A phenylalanine on a helix of adenylate kinase from Lachnospiraceae, with a tryptophan next in the chain, marks the site approached here by an antibody Fv. All structures and binding outcomes below are predictions from modeled interfaces rather than measurements.

Target: MKQHIHIFGASGSGTTTIAQGICKKIGYQNFDSDNYFWLPTTDPFTMVRDRQECMRLIQNDFQSHNQWILSFSITGWGEMLLPLFDLVVFVYVPQDIRMERLKKREYERYGDRMLIGGDRYQKSLDFIEWASAYDLGTKNGRSLQKHEAWLKKVTCPVIRVDNRNLEESIQKVINAI

Starting Fv: VH: QVQLQQSGPELVRPGASVKMSCKASGYTFTDYYMHWVKQRPGQALEWIGMIFPENDLTTLNQKFRGKATLNVDKSSNTAYMQLSSLTSEDSAVYYCARDSDDDDYWGQGTTLTVSS VL: DIQMTQSPASLSASVGETVTITCRASENAYYFLTWYQQKQGKSPQLLVYNVNWLAEGVPSRFSGSGSGTQFSLKINSLQPEDFGGYFCQHTGSTPHTFGGGTKLEVK

Predicted starting complex, target first:
């Protein structure tokens, strides 16, 4: 029975939604890697947390729970966590679907603030443009190339999920646990 | 050990072309972008472009379109950059570099001197 | 293209002093800000990535900070090996862009 699961992929691929759905069904604790990477500022996703502090916080949370799912990417900062995972799930969704989902999620979060004239307009535009570069890897941060290279380092079982249907994705991961 | 070994210095005349190489070892060559950077004394470094060896996907700085051509040879784990129509402005040290998650690896540089 | 304005262009300091080098971006650079050290005749070496994360093997006397358009590299208690060139780089979009560099010289 797998106890320590990492589910990752591009922004807009649905990794957090899959992780939350699984946790709701089987009682695992969900941790989101972005909550460690970013300082909790009023304007989120602005200030990066010190790397040693990221590792301290995430390891403390892991030690406090027997069963958990880490969602989102740790590429570039969390490689030392690799030996802790019992199952790794890579979620890939074609760019047109992923970008449509991401734009919808941004609007649900910020509403008219992300539209022309809003105080989130430029940041949401920048984020959408950054996320659109995932498949080609033309911008720094997360990319398909970096995630595929990361997967070659994983030694536990790996499954791949296309997340076109959320319930099927959740069931596929639960069946591998 | 990741290593990028670049070809030796070049002395060429204006109008010529030059092709320099960057041989990679110590990692899976096709997994990472290879970058090229120009450095002239007293000026900021300039990013020339990058190539993904798996599929030859190339992104060039617009300033270097028509000047630089990037290629790879997967069988020898070697990246190449060709510079054409050389002028004195092309005299510089040229680096190849591979970025990764939390490290960069740079070649030792190739000095190009364009002299009449 | 994001332009990086680095200052100062040159800096004289003594061993044991603390120095600060700054980079200003023409637009929000988010966390895609990197610092390099380059000794005369050598290739660049990574010092700091993601604004304030030290690369492996970099002494703790180096620190990065900043957000938005203003970023700094601080070197506490300079050592003889710290003299040389320093530059920032923005990597969040293409083309990648570099600051103009700072030459740190012994006084």
């Amino acid at each position: 029975m797998k106890q320590h699961i990492h589910i990752f992929g591009a922004s807009g691929s649905g990794t957090t939604t899959i992780a939350q759905g699984i946790c709701k069904k089987i009682g695992y604790q969900n941790f989101d890697s972005d909550n460690y990477f970013w300082l909790p500022t009023t304007d989120p996703f602005t200030m990066v947390r010190d790397r040693q502090e990221c590792m301290r916080l995430i390891q403390n949370d892991f030690q406090s729970h027997n069963q958990w799912i880490l969602s989102f990417s740790i590429t570039g900062w969390g490689e030392m966590l690799l030996p802790l995972f019992d199952l790794v799930v890579f979620v890939y969704v074609p760019q047109d679907i992923r970008m449509e989902r991401l734009k919808k999620r941004e609007y649900e979060r910020y509403g008219d603030r992300m539209l022309i004239g809003g105080d989130r307009y430029q940041k949401s535009l920048d984020f959408i443009e950054w996320a659109s570069a995932y498949d080609l890897g033309t911008k720094n941060g997360r990319s398909l190339q970096k995630h595929e290279a990361w997967l070659k380092k994983v030694t536990c079982p790996v499954i791949r999920v296309d997340n076109r249907n959320l319930e099927e994705s959740i069931q596929k991961v639960i069946n591998a646990i | 050990q990741v290593q990028l070994q670049q070809s030796g210095p070049e002395l060429v005349r204006p109008g010529a072309s030059v092709k320099m190489s960057c041989k990679a070892s110590g990692y899976t060559f096709t997994d990472y972008y290879m970058h090229w950077v120009k450095q002239r004394p007293g000026q900021a470094l300039e990013w020339i472009g990058m190539i993904f060896p798996e599929n030859d996907l190339t992104t060039l700085n617009q300033k270097f379109r028509g000047k630089a051509t990037l290629n790879v040879d997967k069988s020898s784990n070697t990246a190449y950059m060709q510079l054409s129509s050389l002028t004195s402005e092309d005299s510089a040290v040229y680096y190849c570099a591979r970025d990764s998650d939390d490290d960069d690896y740079w070649g030792q540089g190739t000095t190009l001197t364009v002299s009449s | 293209d994001i332009q990086m304005t680095q200052s100062p262009a040159s800096l004289s300091a003594s061993v044991g002093e603390t120095v600060t080098i700054t980079c200003r971006a023409s637009e929000n650079a988010y966390y895609f800000l990197t610092w390099y050290q380059q000794k005369q005749g050598k290739s660049p070496q990574l010092l700091v990535y993601n604004v304030n994360w030290l690369a492996e093997g970099v002494p703790s006397r180096f620190s990065g900070s900043g957000s938005g358009t203003q970023f700094s590299l601080k070197i506490n208690s300079l050592q003889p090996e710290d003299f040389g060139g320093y530059f920032c780089q923005h990597t969040g979009s293409t083309p990648h862009t570099f600051g103009g560099g700072t030459k740190l010289e012994v006084k």

Numbering runs sequentially along each chain. Antibody residues carry VH or VL, and all others belong to the target.

## VH D101S

What does serine do in place of this CDR-H3 aspartate? It is predicted to weaken binding greatly. VH D101 only grazes K146, yet the serine design has no reliable pose. Charge near that lysine may matter, though so faint a contact hardly explains the loss.

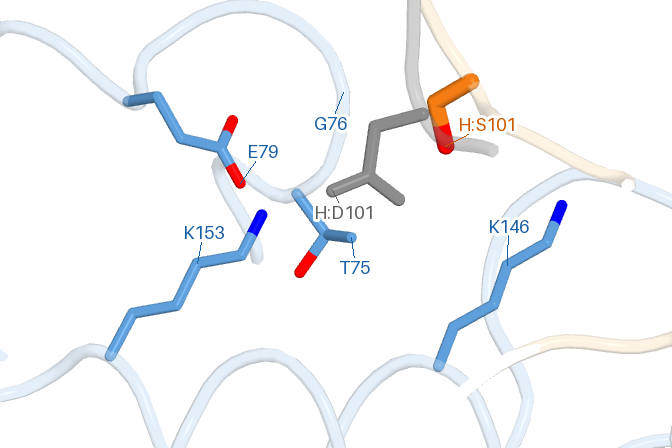
VH D101S is shown near target G76, E79 and K146, with the old side chain gray, the new one orange and target residues blue. In every panel, a dashed line is a polar contact in that particular model; a bond that most other predictions lack is treated as absent in the text.

## VL Y31H

How does histidine compare with tyrosine in CDR-L1? Predicted binding is reduced. Both rings lie against F37, W38 and V48, while polar contacts shift across VH. The more polar histidine may suit this greasy patch less well, but the contacts do not settle it.

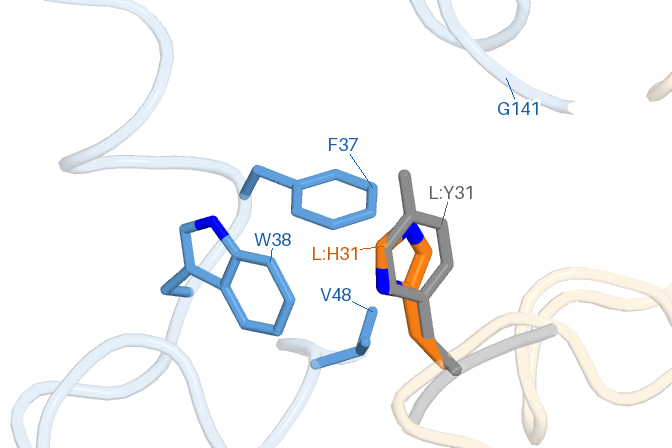
VL Y31H is shown with target F37, W38 and V48.

## VH Y33R

What happens with arginine in CDR-H1? The predicted effect is strongly negative. VH Y33 rests on G137 and hydrogen-bonds to the L136 backbone, whereas arginine yields no dependable pose. A flexible, charged chain probably replaces a flat ring poorly here.

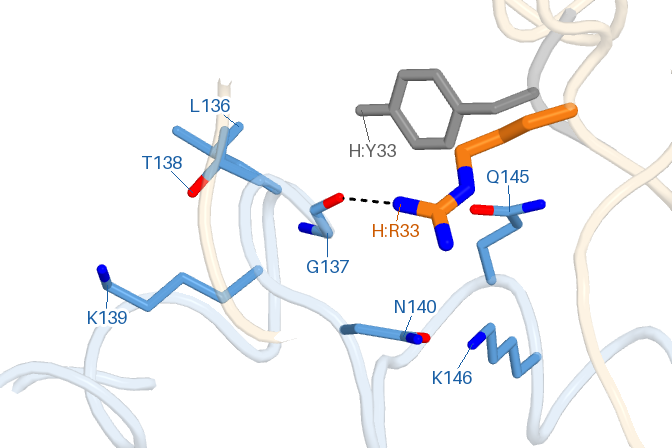
VH Y33R is shown with target L136, G137 and Q145.

## VL Y30L

Can leucine stand in for this CDR-L1 tyrosine? It makes a far poorer predicted binder. VL Y30 touches and hydrogen-bonds to D126, and the leucine design cannot be placed with confidence. Leucine offers the carboxylate no donor, which may matter in this starting interface.

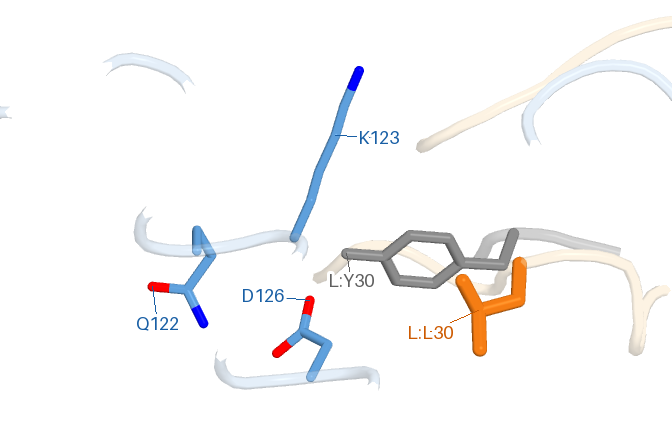
VL Y30L is shown with target Q122, K123 and D126.

## VH L57N

What follows from a polar residue in CDR-H2? Predicted binding is sharply reduced. VH L57 leans on L136, and with asparagine no convincing pose emerges. An amide is likely a poor partner for that hydrophobic side chain.

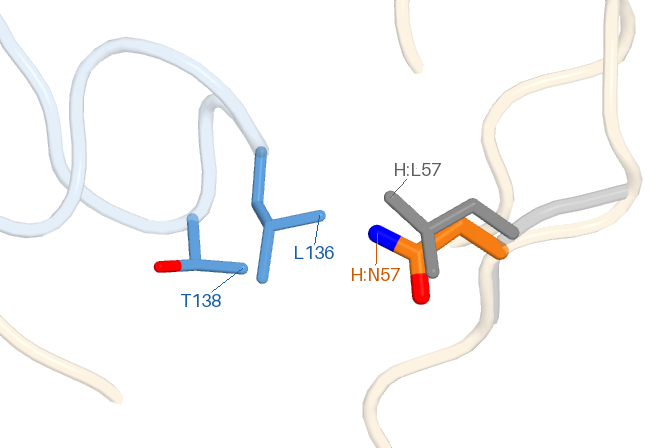
VH L57N is shown with target L136 and T138.

## VL N50Y

How does a ring fare in CDR-L2? It is expected to hurt binding. VL N50 merely brushes F37 and V48. Tyrosine packs against F37, but VH M50 leaves T138 and VH Y33 changes its backbone partner, suggesting that the added bulk shifts the Fv.

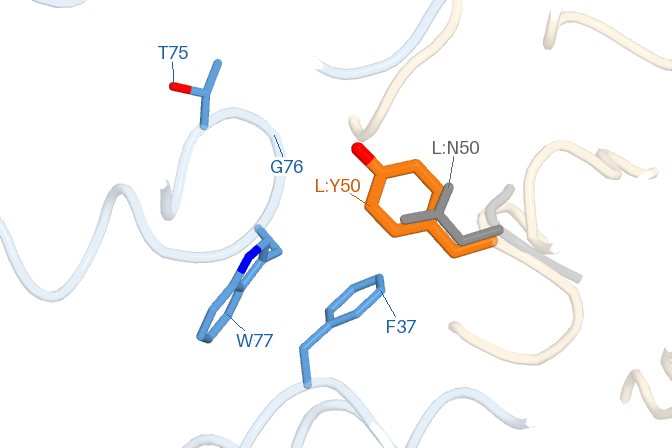
VL N50Y is shown with target F37, G76 and W77.

## VH D31N+Y33F

What do these CDR-H1 substitutions do together? Predicted binding is improved, and this design becomes the current lead. VH N31 trades the aspartate's salt bridge with K152 for a hydrogen bond and touches A149. VH F33 gives up the bond to L136 but lies against Q145 as well as G137. Elsewhere, VH D101 bonds to the G76 backbone. Neither substitution is tested alone, so the credit cannot be divided.

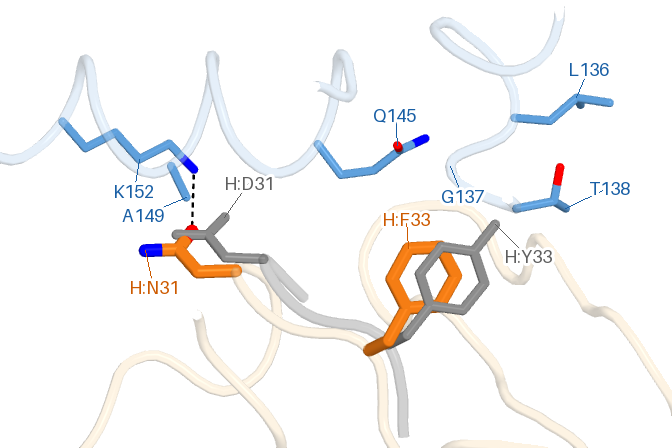
VH D31N+Y33F is shown with target G137, Q145, A149 and K152.

## VH F33G

What if this side chain is removed? The predicted effect is large and negative. Glycine loses the ring's hold on G137 and Q145 and makes no lasting contact. New polar links from VH Y32 to K153 and VH E54 to K152 apparently cannot replace that packing.

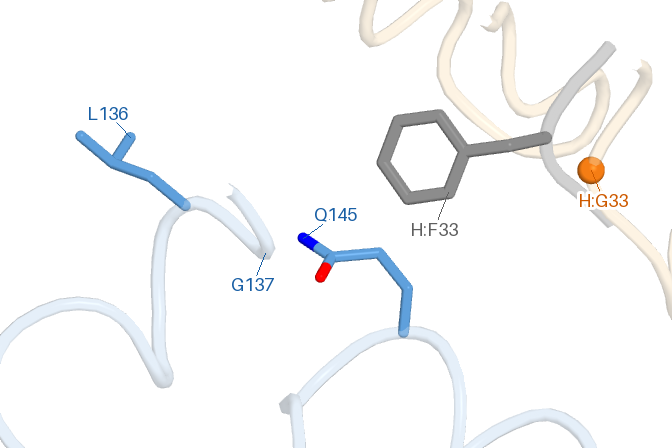
VH F33G is shown with target L136, G137 and Q145.

## VL T91S+T94D

How does CDR-L3 respond to replacing both threonines? The design is a poorer predicted binder. VL S91 still hydrogen-bonds to N140, but VL D94 scarcely reaches T138, losing the threonine's packing and backbone bond. VL G92 also loses its bond to N140. The loop seems to fit less closely, though neither substitution can be blamed alone.

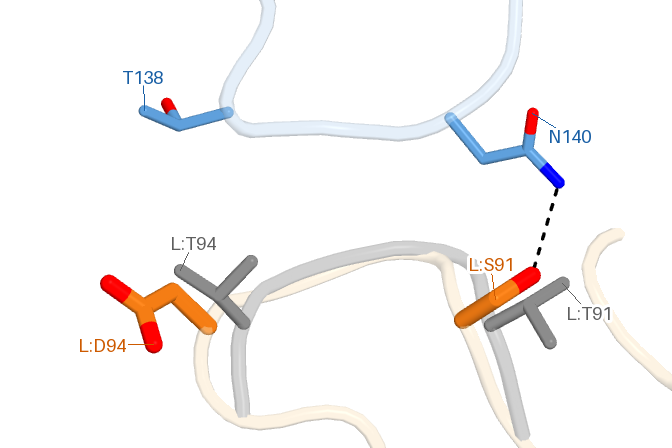
VL T91S+T94D is shown with target T138 and N140.

## VL G92W

What does tryptophan do at this CDR-L3 glycine? It is predicted to strengthen binding and joins the current lead. The backbone bond to N140 survives, and the indole adds packing against W130 and N140. That broad surface plausibly outweighs the loss of VL Y30's contact with D126, which is evidently dispensable in this design.

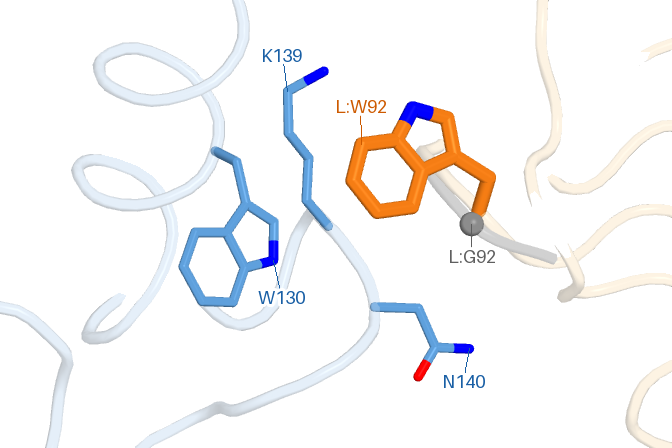
VL G92W is shown with target W130, K139 and N140.

## VL N50F

How does phenylalanine fare here in the current lead? Predicted binding is reduced. VL N50 has no stable contact at this stage, while phenylalanine meets F37 and G76. The added contacts do not explain the decline, but the ring may be crowded, as tyrosine may have been.

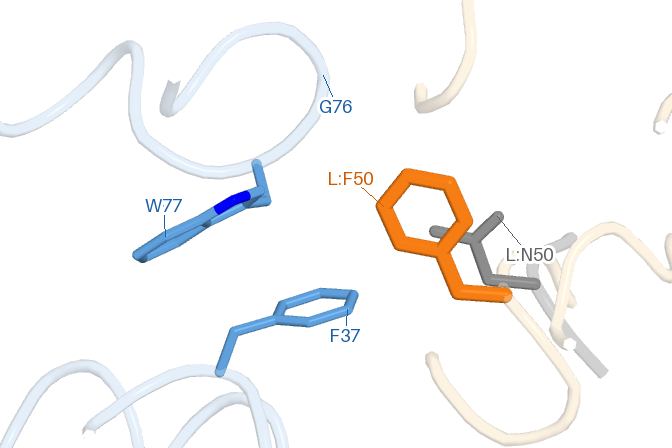
VL N50F is shown with target F37, G76 and W77.

## VL Y31A

What comes of trimming this tyrosine to alanine? The predicted effect is positive, and the substitution is carried forward. Alanine keeps F37 and W38 but gives up V48. VL N50 now touches F37 and bonds to the G76 backbone, and VL N52 bonds to the V48 backbone. A small side chain seems to let CDR-L2 settle closer, which histidine's ring would not allow.

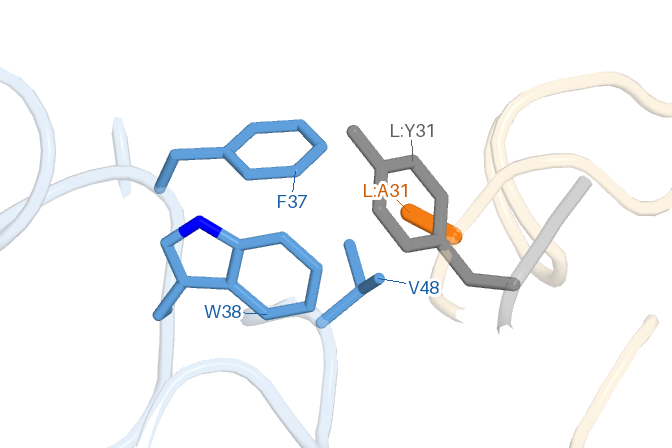
VL Y31A is shown with target F37, W38 and V48.

## VH F33S

Can a small polar residue serve here? Serine is expected to hurt binding. It barely reaches Q145, where phenylalanine packs, and VH L57 and VL T94 slip off L136 and T138. Together with arginine and glycine, this suggests the position needs an aromatic ring.

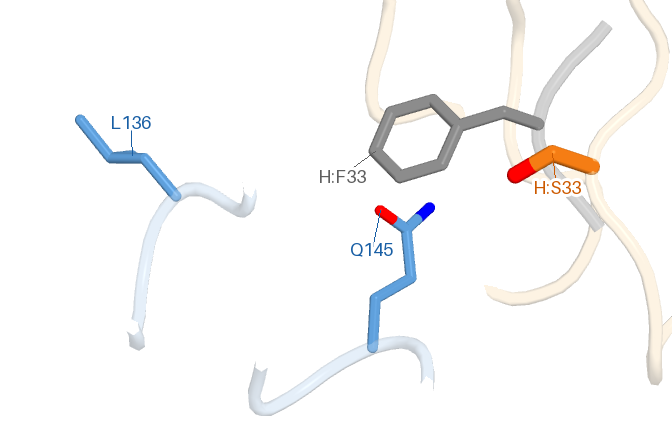
VH F33S is shown with target L136 and Q145.

## VL N50F with VL A31

What does phenylalanine do now that VL A31 is present? Predicted binding is improved, and this design becomes the current lead. The asparagine's bond to G76 gives way to a ring lying against F37, G76 and W77. Only VL Y31A separates this design from the earlier VL N50F design, so removing the tyrosine probably makes room for the ring to reach W77.

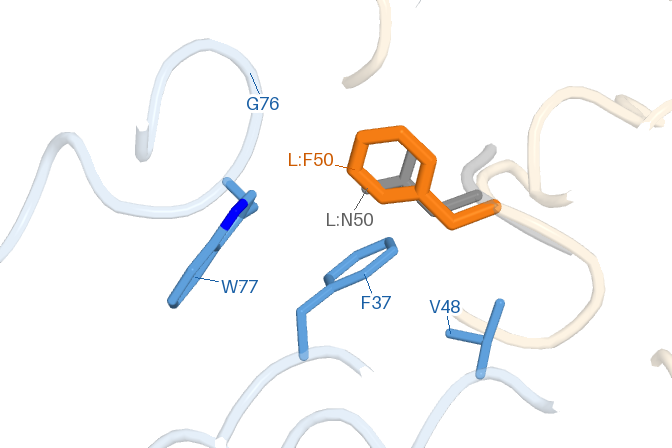
VL N50F is shown with target F37, V48, G76 and W77.

## What the target wants

The best design carries VH D31N+Y33F and VL Y31A+N50F+G92W. It is a far better predicted binder than the start, with a confidently modeled interface.

Final Fv: VH: QVQLQQSGPELVRPGASVKMSCKASGYTFTNYFMHWVKQRPGQALEWIGMIFPENDLTTLNQKFRGKATLNVDKSSNTAYMQLSSLTSEDSAVYYCARDSDDDDYWGQGTTLTVSS VL: DIQMTQSPASLSASVGETVTITCRASENAYAFLTWYQQKQGKSPQLLVYFVNWLAEGVPSRFSGSGSGTQFSLKINSLQPEDFGGYFCQHTWSTPHTFGGGTKLEVK

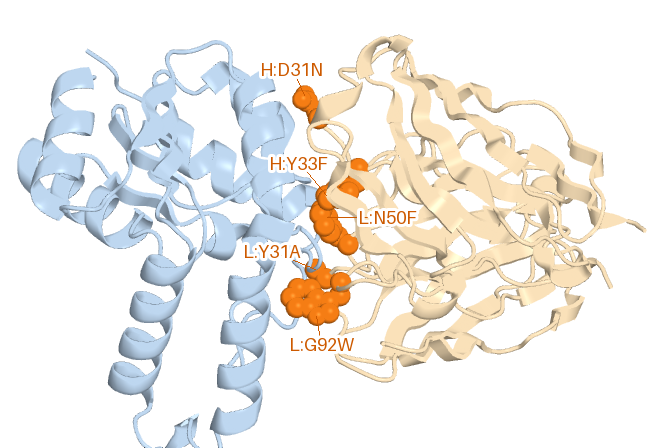
The final complex is shown with the target pale blue, the Fv pale orange and the side chains that differ from the start as orange spheres.

The predictions favor aromatic packing around F37 and W77, supplied by VL F50 and the untested VL W53, with a small residue at VL 31. They also favor tryptophan at VL 92 against W130, with VL T91 and VL T94 holding N140 and T138.

In VH, they favor a ring at 33 against Q145, leucine at 57 against L136, and aspartate at 101, which forms a salt bridge with K146 in the final model. A neutral hydrogen-bonding residue at VH 31 appears sufficient for K152, at least alongside VH F33.

They disfavor small or charged residues at VH 33, asparagine at VH 57, serine at VH 101, VL T91S+T94D, and rings at VL 31 and VL 50 together. Leucine at VL 30 is also disfavored, though it is tested only in the starting design.